Interviewer: The target is a DUF4252 domain-containing protein from Saprospiraceae: MKNALLIACLALGFLPSCRKDSVNMQSLDLQPHGIPVTIMAPDSAVIQEKDYNFMRDITVKKGDQFFIQIFEFAAPKQDAAGEKLRQLTAVQEDPFFREVIKEEDQGFIFSKMADSTTLDYDFRYVRILGEKELIFQTGLVGSFSLEDVKLMYNAVK

The starting minibinder is: SLALLIKFMASLVRNGKSEAYLPVYRLYQKIKGEDDDDDDDDDDEYYNEESEEELYDILDKYDLVDEYEEFEEEELQ

Structure prediction before any mutation:
């Protein structure tokens, strides 16, 4: 019985930091970049855009903790919840996938292994706007805590 | 072709394969930088044997060879 209590105490040491969010968020209109949405973002976030005609790739970045990737392409179906489920299935098939933290009709937050011992977090959020589909996620480079991902997920809803 | 590669990259995003997107994108940039000539037709540009070998190494690593070949067949229809 004593060994079970010691294991429980060690598991508690893995919890993420419970720090108050001090980042000032403001509305950021992405219409000038051809995406008719507004998100919340830190002041002075850097926006980069690549347009490949059939796909648009937009990033919104501030420091190492806020990095949103936005992909825009033709919507195959007018069904955001169905597209979210397809994204979820693909994420769960990845061998590095660990756990779904939160799931909603159009988005989800999940954990994955960054390496054999390091846990990382990401999200997907899907919007259908006219004939276009948008997929929001963390930036392709970097490592994000659960608190960082929750902020970014709520910023794109 | 480079046009095919970019379309495959969009397919990776749509299908939730973002871990494979980055290495494919870096290969695309490498090929595009080697043939960065404004007179070229971007749709008809193709990659040499070394670049194709590099692509298939990436596809093997992520178990995407069959998916890429199915994608290529669909685009040729």
């Amino acid at each position: 019985m004593k060994n079970a209590l010691l294991i429980a105490c060690l598991a508690l040491g893995f919890l993420p930091s419970c720090r108050k969010d001090s980042v000032n968020m403001q509305s950021l209109d992405l219409q000038p970049h051809g995406i008719p949405v507004t998100i919340m973002a830190p002041d002075s976030a850097v926006i980069q855009e690549k347009d490949y005609n059939f796909m648009r790739d937009i990033t919104v970045k501030k420091g190492d903790q806020f990095f949103i990737q936005i992909f825009e392409f033709a919507a195959p179906k007018q069904d955001a919840a169905g597209e979210k489920l397809r994204q979820l299935t693909a994420v769960q098939e990845d061998p590095f996938f660990r756990e779904v933290i939160k799931e909603e009709d159009q988005g989800f937050i999940f954990s994955k292994m960054a390496d054999s011992t390091t846990l990382d977090y990401d999200f997907r959020y899907v919007r259908i706007l006219g004939e276009k589909e948008l997929i929001f996620q963390t930036g392709l480079v970097g490592s994000f805590s659960l608190e960082d991902v929750k902020l970014m997920y709520n910023a794109v809803k | 072709s480079l046009a095919l590669l970019i379309k495959f990259m969009a397919s990776l995003v749509r299908n939730g394969k973002s871990e494979a997107y980055l290495p494919v994108y870096r290969l695309y940039q490498k090929i595009k930088g080697e043939d960065d000539d404004d007179d070229d037709d971007d749709d008809d540009e193709y990659y040499n044997e070394e670049s194709e070998e590099e692509l298939y190494d990436i596809l093997d690593k992520y178990d995407l060879v069959d998916e890429y070949e199915e994608f290529e067949e669909e685009e040729l229809q």

Designer: All structures and binding effects here are computed rather than measured, and may be mistaken.

Interviewer: What does Ala3 to Gly do in the binder's first helix?

Designer: Predicted stability is essentially unchanged. Ala3 only grazes the target's Phe54, so glycine gives up little. The starting design remains the template.

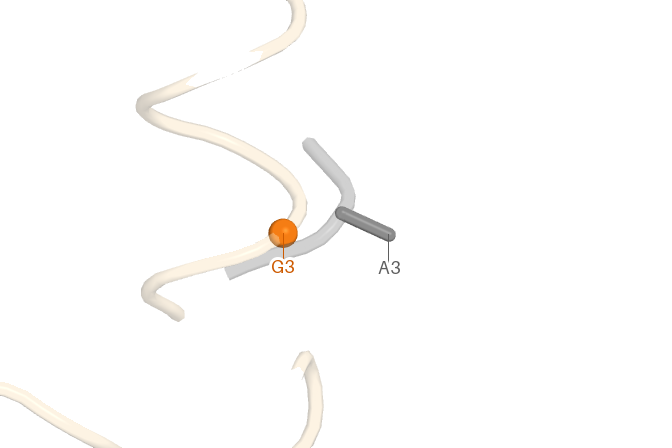
Ala3 to Gly, with no target residue close enough to draw; close-ups show old side chains gray, new ones orange and target residues blue. In every panel, a dashed line is a polar contact in that particular model; a bond that most other predictions lack is treated as absent in the text.

Interviewer: And Arg14 to Lys, in the same helix?

Designer: It makes no clear predicted difference and is left out. Lysine keeps the contact with the target's Phe73 and a backbone hydrogen bond to Gln87, though another to Arg86 disappears.

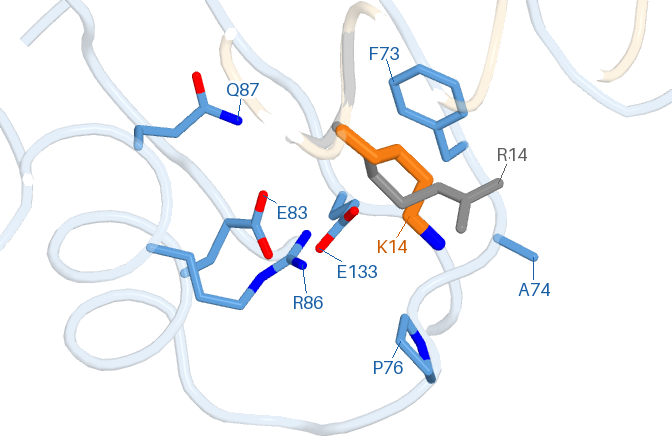
Arg14 to Lys, near the target's Phe73, Arg86 and Gln87.

Interviewer: What about Asn15 to His?

Designer: The modelled complex is about as stable, so Asn15 stays. Its hydrogen bond to the target's Arg86 becomes a glancing contact, while the binder's Leu22 reaches the target's Val141, possibly compensating.

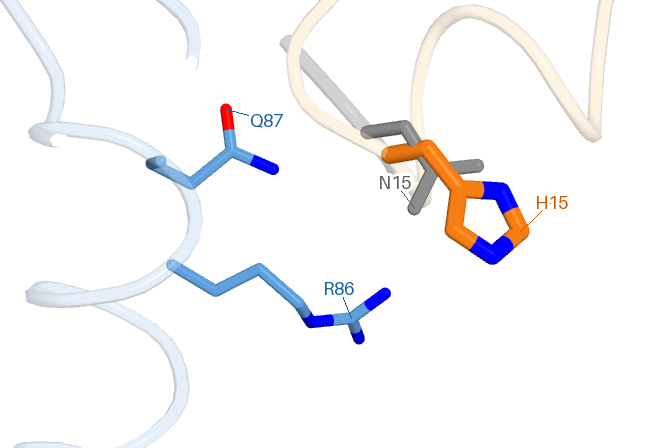
Asn15 to His, near the target's Arg86 and Gln87.

Interviewer: Suppose Arg14 goes to Ile?

Designer: The prediction is level, and the template stands. Isoleucine still lies against the target's Phe73, suggesting that a nonpolar surface can serve here without the charge.

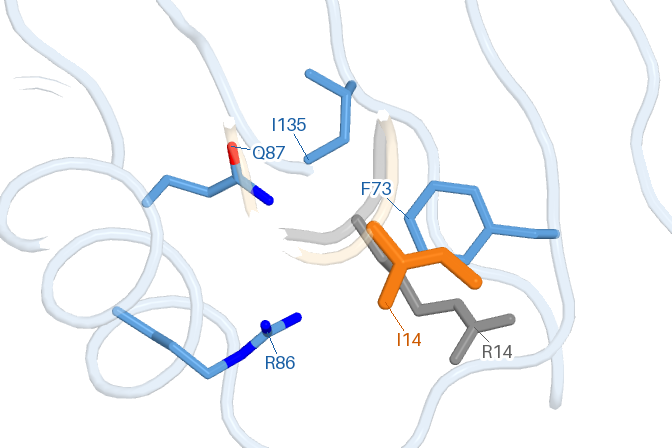
Arg14 to Ile, near the target's Phe73, Arg86 and Gln87.

Interviewer: How does Ser18 to Met fare, in the second helix?

Designer: It is predicted to stabilize the complex greatly and becomes the template. Serine hydrogen-bonds to the target's Gln137, whereas methionine packs against both Gln137 and Phe71. Covering that aromatic ring with a long, flexible, nonpolar side chain probably outweighs the lost bond.

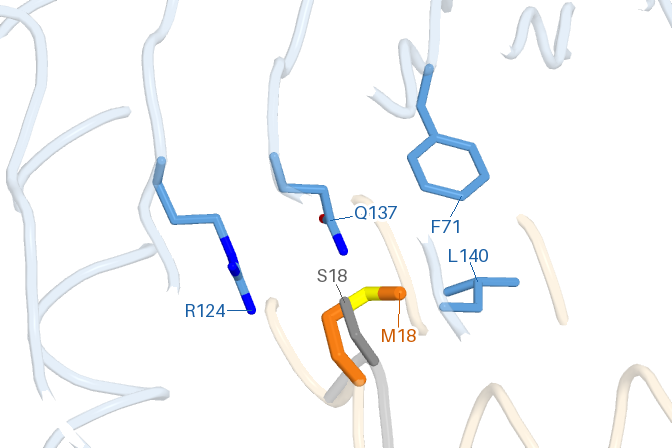
Ser18 to Met, near the target's Phe71 and Gln137.

Interviewer: What happens with Tyr21 to Trp?

Designer: Strong destabilization is predicted, with no reliable binding arrangement, so Tyr21 stays. Tyrosine nestles against the target's Phe71 and Leu140, and the larger indole may not fit there.

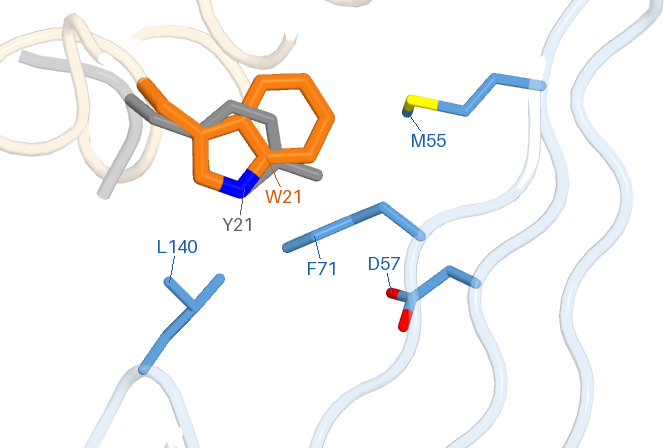
Tyr21 to Trp, near the target's Met55, Asp57, Phe71 and Leu140.

Interviewer: And Val13 to Tyr with Tyr28 to Lys?

Designer: The pair is predicted to destabilize the complex severely and is dropped. The binder cannot be placed with confidence. Val13 sits against the target's Met55 and Phe71, where tyrosine may be too bulky, while Lys28 removes a ring that rests on the target's Tyr52. Either could be responsible.

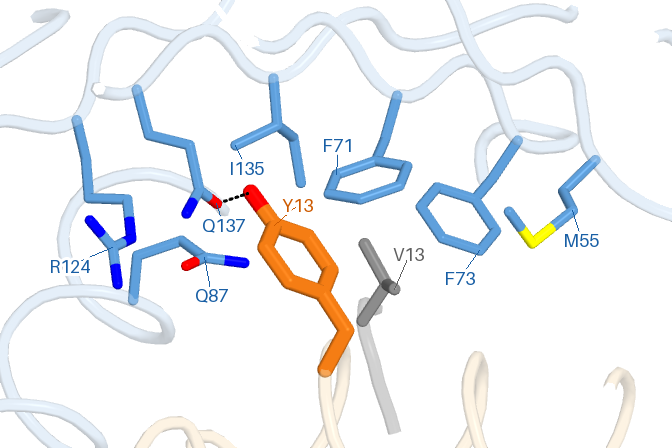
Val13 to Tyr, near the target's Met55, Phe71 and Phe73.

Interviewer: What about Glu19 to His, in the second helix?

Designer: Predicted stability hardly moves, and Glu19 stays. Histidine removes a negative charge beside the target's Asp94, but other contacts fade, including those of the binder's Tyr25, which may cancel any benefit.

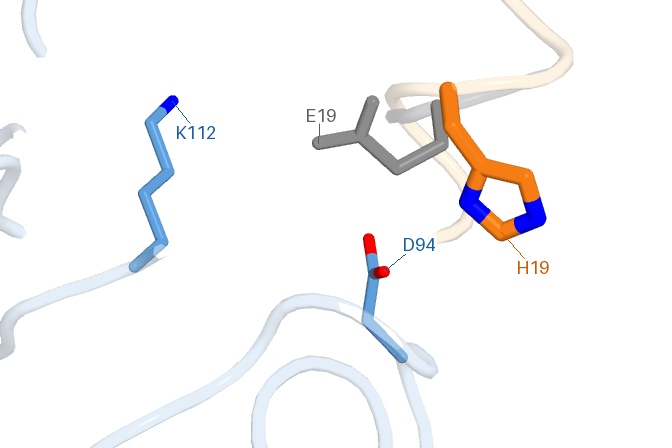
Glu19 to His, near the target's Asp94 and Lys112.

Interviewer: What do Ile6 to Ala and Tyr25 to Ala do together?

Designer: They are predicted to stabilize the complex, giving a new template. Position 6 keeps its contact with the target's Tyr52 but loses Phe54, and position 25 gives up a hydrogen bond to Lys50 and packing on Leu140. Meanwhile the binder's Met9, Val13 and Tyr21 gain contacts with the target's Tyr52, Phe73 and Met55, respectively. Smaller side chains may let the helices settle better, though neither mutation can be credited alone.

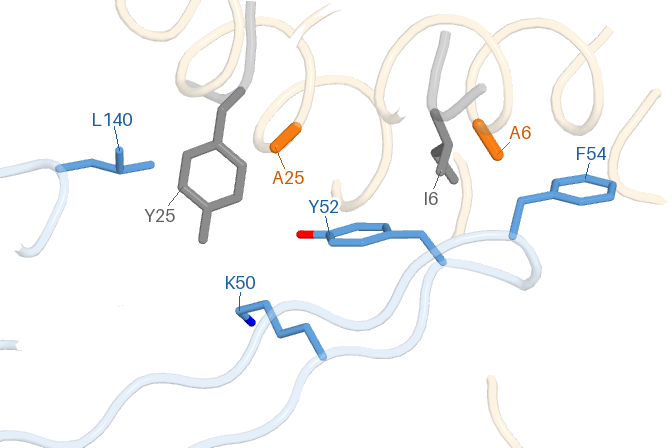
Ile6 to Ala and Tyr25 to Ala, near the target's Lys50, Tyr52, Phe54 and Leu140.

Interviewer: And Leu22 to His with Gln29 to Asp, both in the second helix?

Designer: This design is predicted to destabilize the complex and is set aside. Asp29 turns faint contacts into a salt bridge with the target's Lys50 and a hydrogen bond to Tyr52. His22 still meets the target's Leu140, but a polar ring may suit that greasy partner less well. The two effects aren't separated.

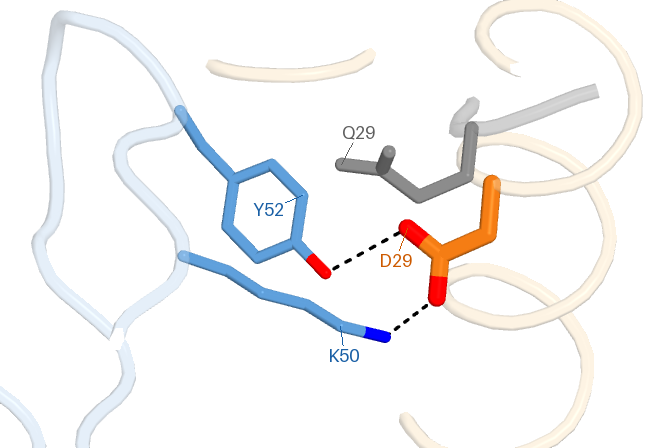
Gln29 to Asp, near the target's Lys50 and Tyr52.

Interviewer: How about Arg14 to Glu?

Designer: The model predicts destabilization, so arginine stays. In this template it forms a salt bridge with the target's Glu83 and touches Pro76. Glutamate loses both, and the binder's Asn15 loses its hydrogen bond. Since uncharged isoleucine is tolerated in the starting design, the trouble may be an acid near Glu83.

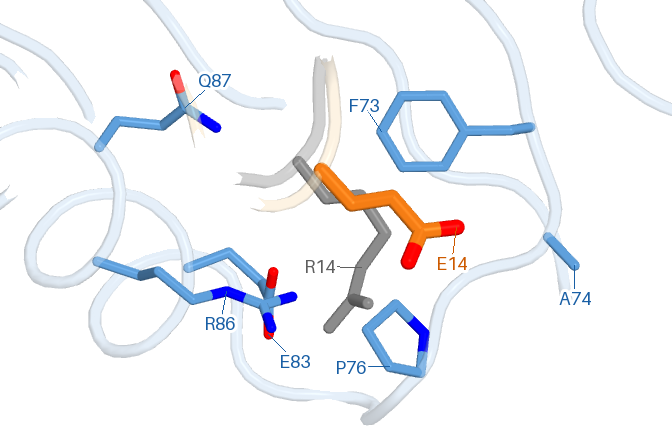
Arg14 to Glu, near the target's Phe73, Pro76 and Glu83.

Interviewer: What of Arg14 to Pro with Tyr21 to Phe?

Designer: A large predicted destabilization rules the pair out, and no trustworthy arrangement emerges. Proline could distort the first helix, whose backbone hydrogen-bonds to the target's Gln87. Phenylalanine lacks the hydroxyl that lets Tyr21 bond to the target's Asp57. Either loss could matter.

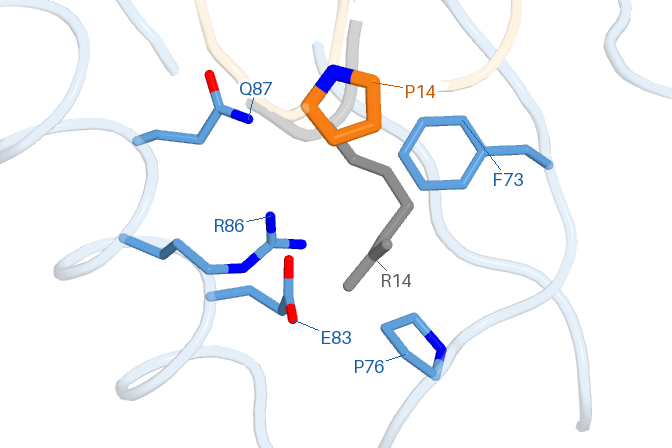
Arg14 to Pro, near the target's Phe73, Glu83 and Gln87.

Interviewer: And Asp43 to Pro?

Designer: It is neutral in the prediction and isn't kept. This binder loop position makes no lasting target contact with either side chain.

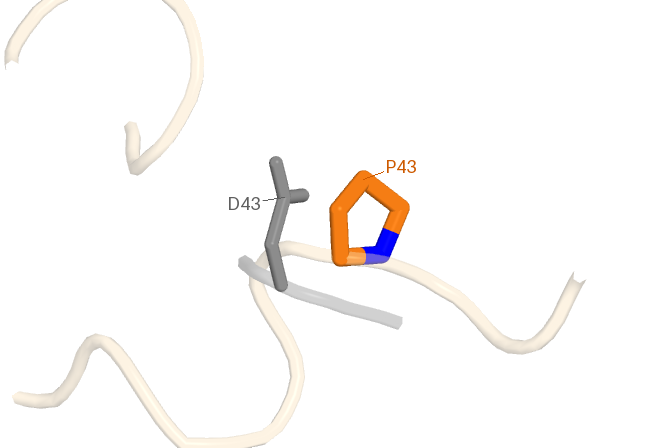
Asp43 to Pro, with no target residue close enough to draw.

Interviewer: What about Met18 to Ile with Ala25 to Leu?

Designer: Modelled stability is much the same, so the template holds. Isoleucine covers the target's Phe71, Gln137 and Leu140 as methionine does, consistent with position 18 needing nonpolar bulk. Leu25 packs against the target's Tyr52 without an evident net gain.

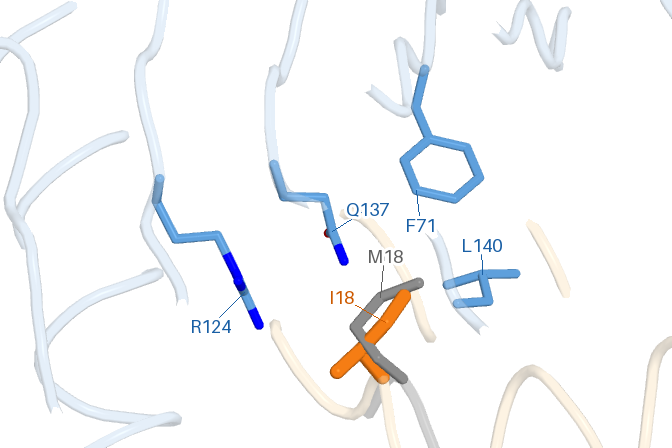
Met18 to Ile, near the target's Phe71, Gln137 and Leu140.

Interviewer: How do Glu19 to Leu and Lys32 to Phe fare?

Designer: They are predicted to destabilize the complex sharply and are discarded. Leu19 reaches the target's Asp94, Phe110 and Lys112, while Phe32, in the second helix, meets Lys50. But the binder shifts, losing Arg14's salt bridge and contacts made by Met9 and Val13. The new packing may draw it away from a better fit.

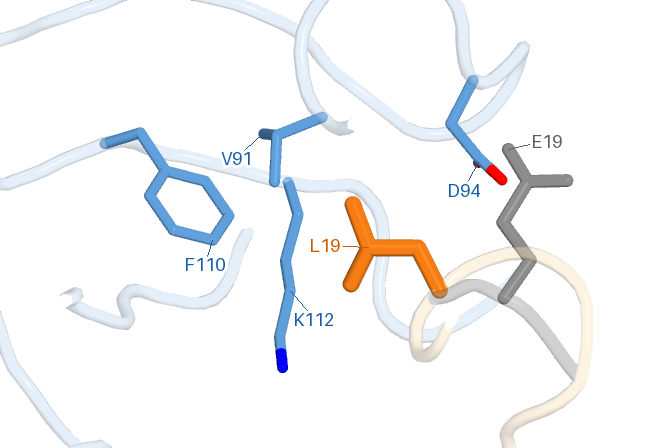
Glu19 to Leu, with the old binder overlaid on the new pose, near the target's Asp94, Phe110 and Lys112.

Interviewer: And Lys7 to Thr with Glu19 to Phe?

Designer: Destabilization is predicted, so neither is adopted. The binder docks differently, with Thr7 trading lysine's packing on the target's Phe54 for a hydrogen bond to the backbone of Asn53. Phe19 finds no steady partner. Removing the charge beside the target's Asp94 again brings no overall gain.

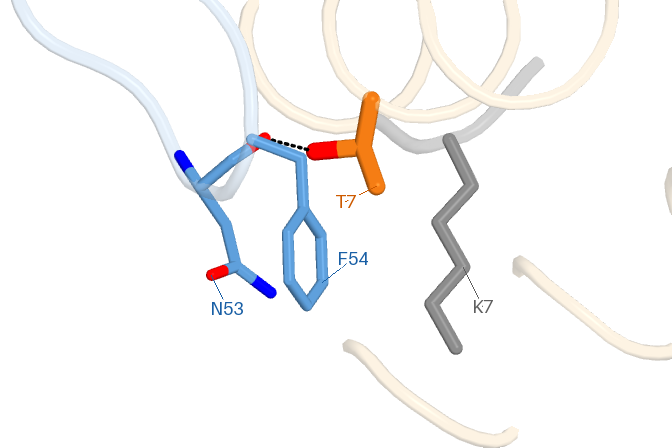
Lys7 to Thr, near the target's Asn53 and Phe54.

Interviewer: What does Ala3 to Arg with Gln29 to Asp give?

Designer: This combination is predicted to stabilize the complex and becomes the template. Arginine's long side chain rests on the target's Phe54, which alanine only brushes. Asp29 again pairs with the target's Lys50 and hydrogen-bonds to Tyr52. Its different fate beside His22 suggests that His22 hurts, Arg3 helps, or both.

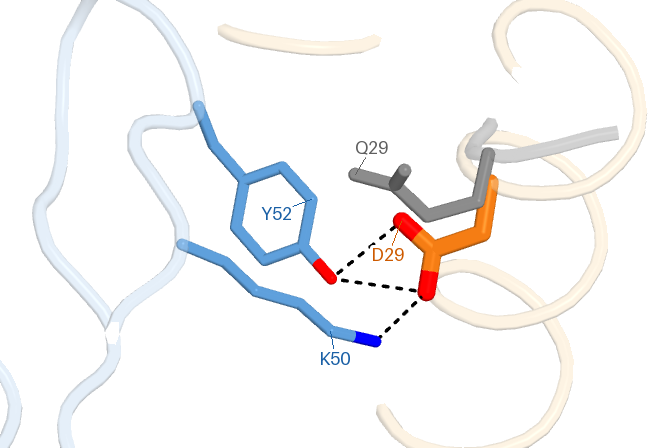
Gln29 to Asp, near the target's Lys50 and Tyr52.

Interviewer: And Leu5 to Ala with Asp38 to Glu?

Designer: Predicted stability is unaffected, and the template stays. Neither position, one in the first helix and one in a loop, steadily touches the target before or after.

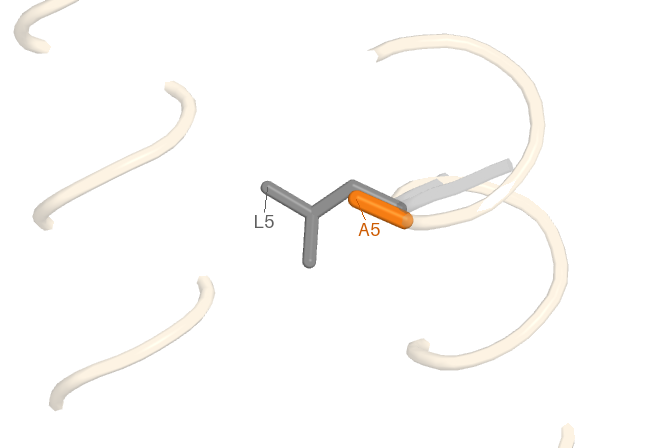
Leu5 to Ala, with no target residue close enough to draw.

Interviewer: Which design is best overall?

Designer: The one carrying Arg3, Ala6, Met18, Ala25 and Asp29, predicted to form a far more stable complex than the start, with a confidently modelled interface: SLRLLAKFMASLVRNGKMEAYLPVARLYDKIKGEDDDDDDDDDDEYYNEESEEELYDILDKYDLVDEYEEFEEEELQ

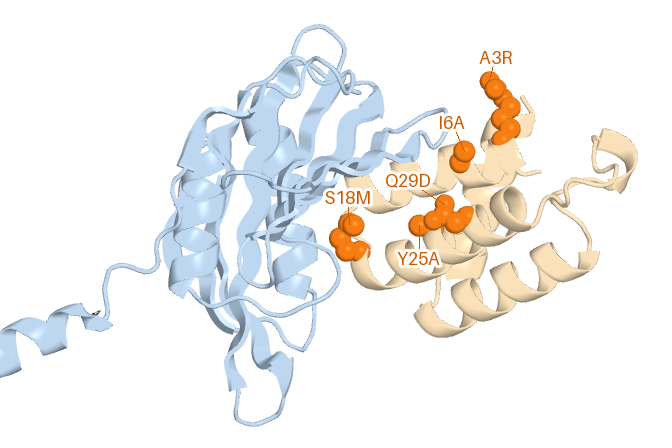
The final complex, target pale blue and binder pale orange, with side chains that differ from the start as orange spheres.

Interviewer: So what does this target want from a binder?

Designer: The predictions favor nonpolar cover over the target's Met55, Phe71, Phe73 and Leu140. On the binder, that means compact Val13, methionine or perhaps isoleucine at 18, Leu22, and Tyr21, which also hydrogen-bonds to the target's Asp57. The clearest single gain comes from nonpolar bulk at 18.

Around that core, they favor the binder's Arg3 and Lys7 on the target's Phe54, Met9 and Tyr28 on its Tyr52, Asp29 beside its Lys50, and Arg14 by its Phe73 and Glu83. Alanines at 6 and 25 help as a pair, though leucine at 25 appears tolerable.

They disfavor tryptophan at 21 and glutamate at 14. With less certainty, because these mutations come in pairs, they also argue against a large ring at 13, proline at 14, histidine at 22 and bulky nonpolar residues at 19.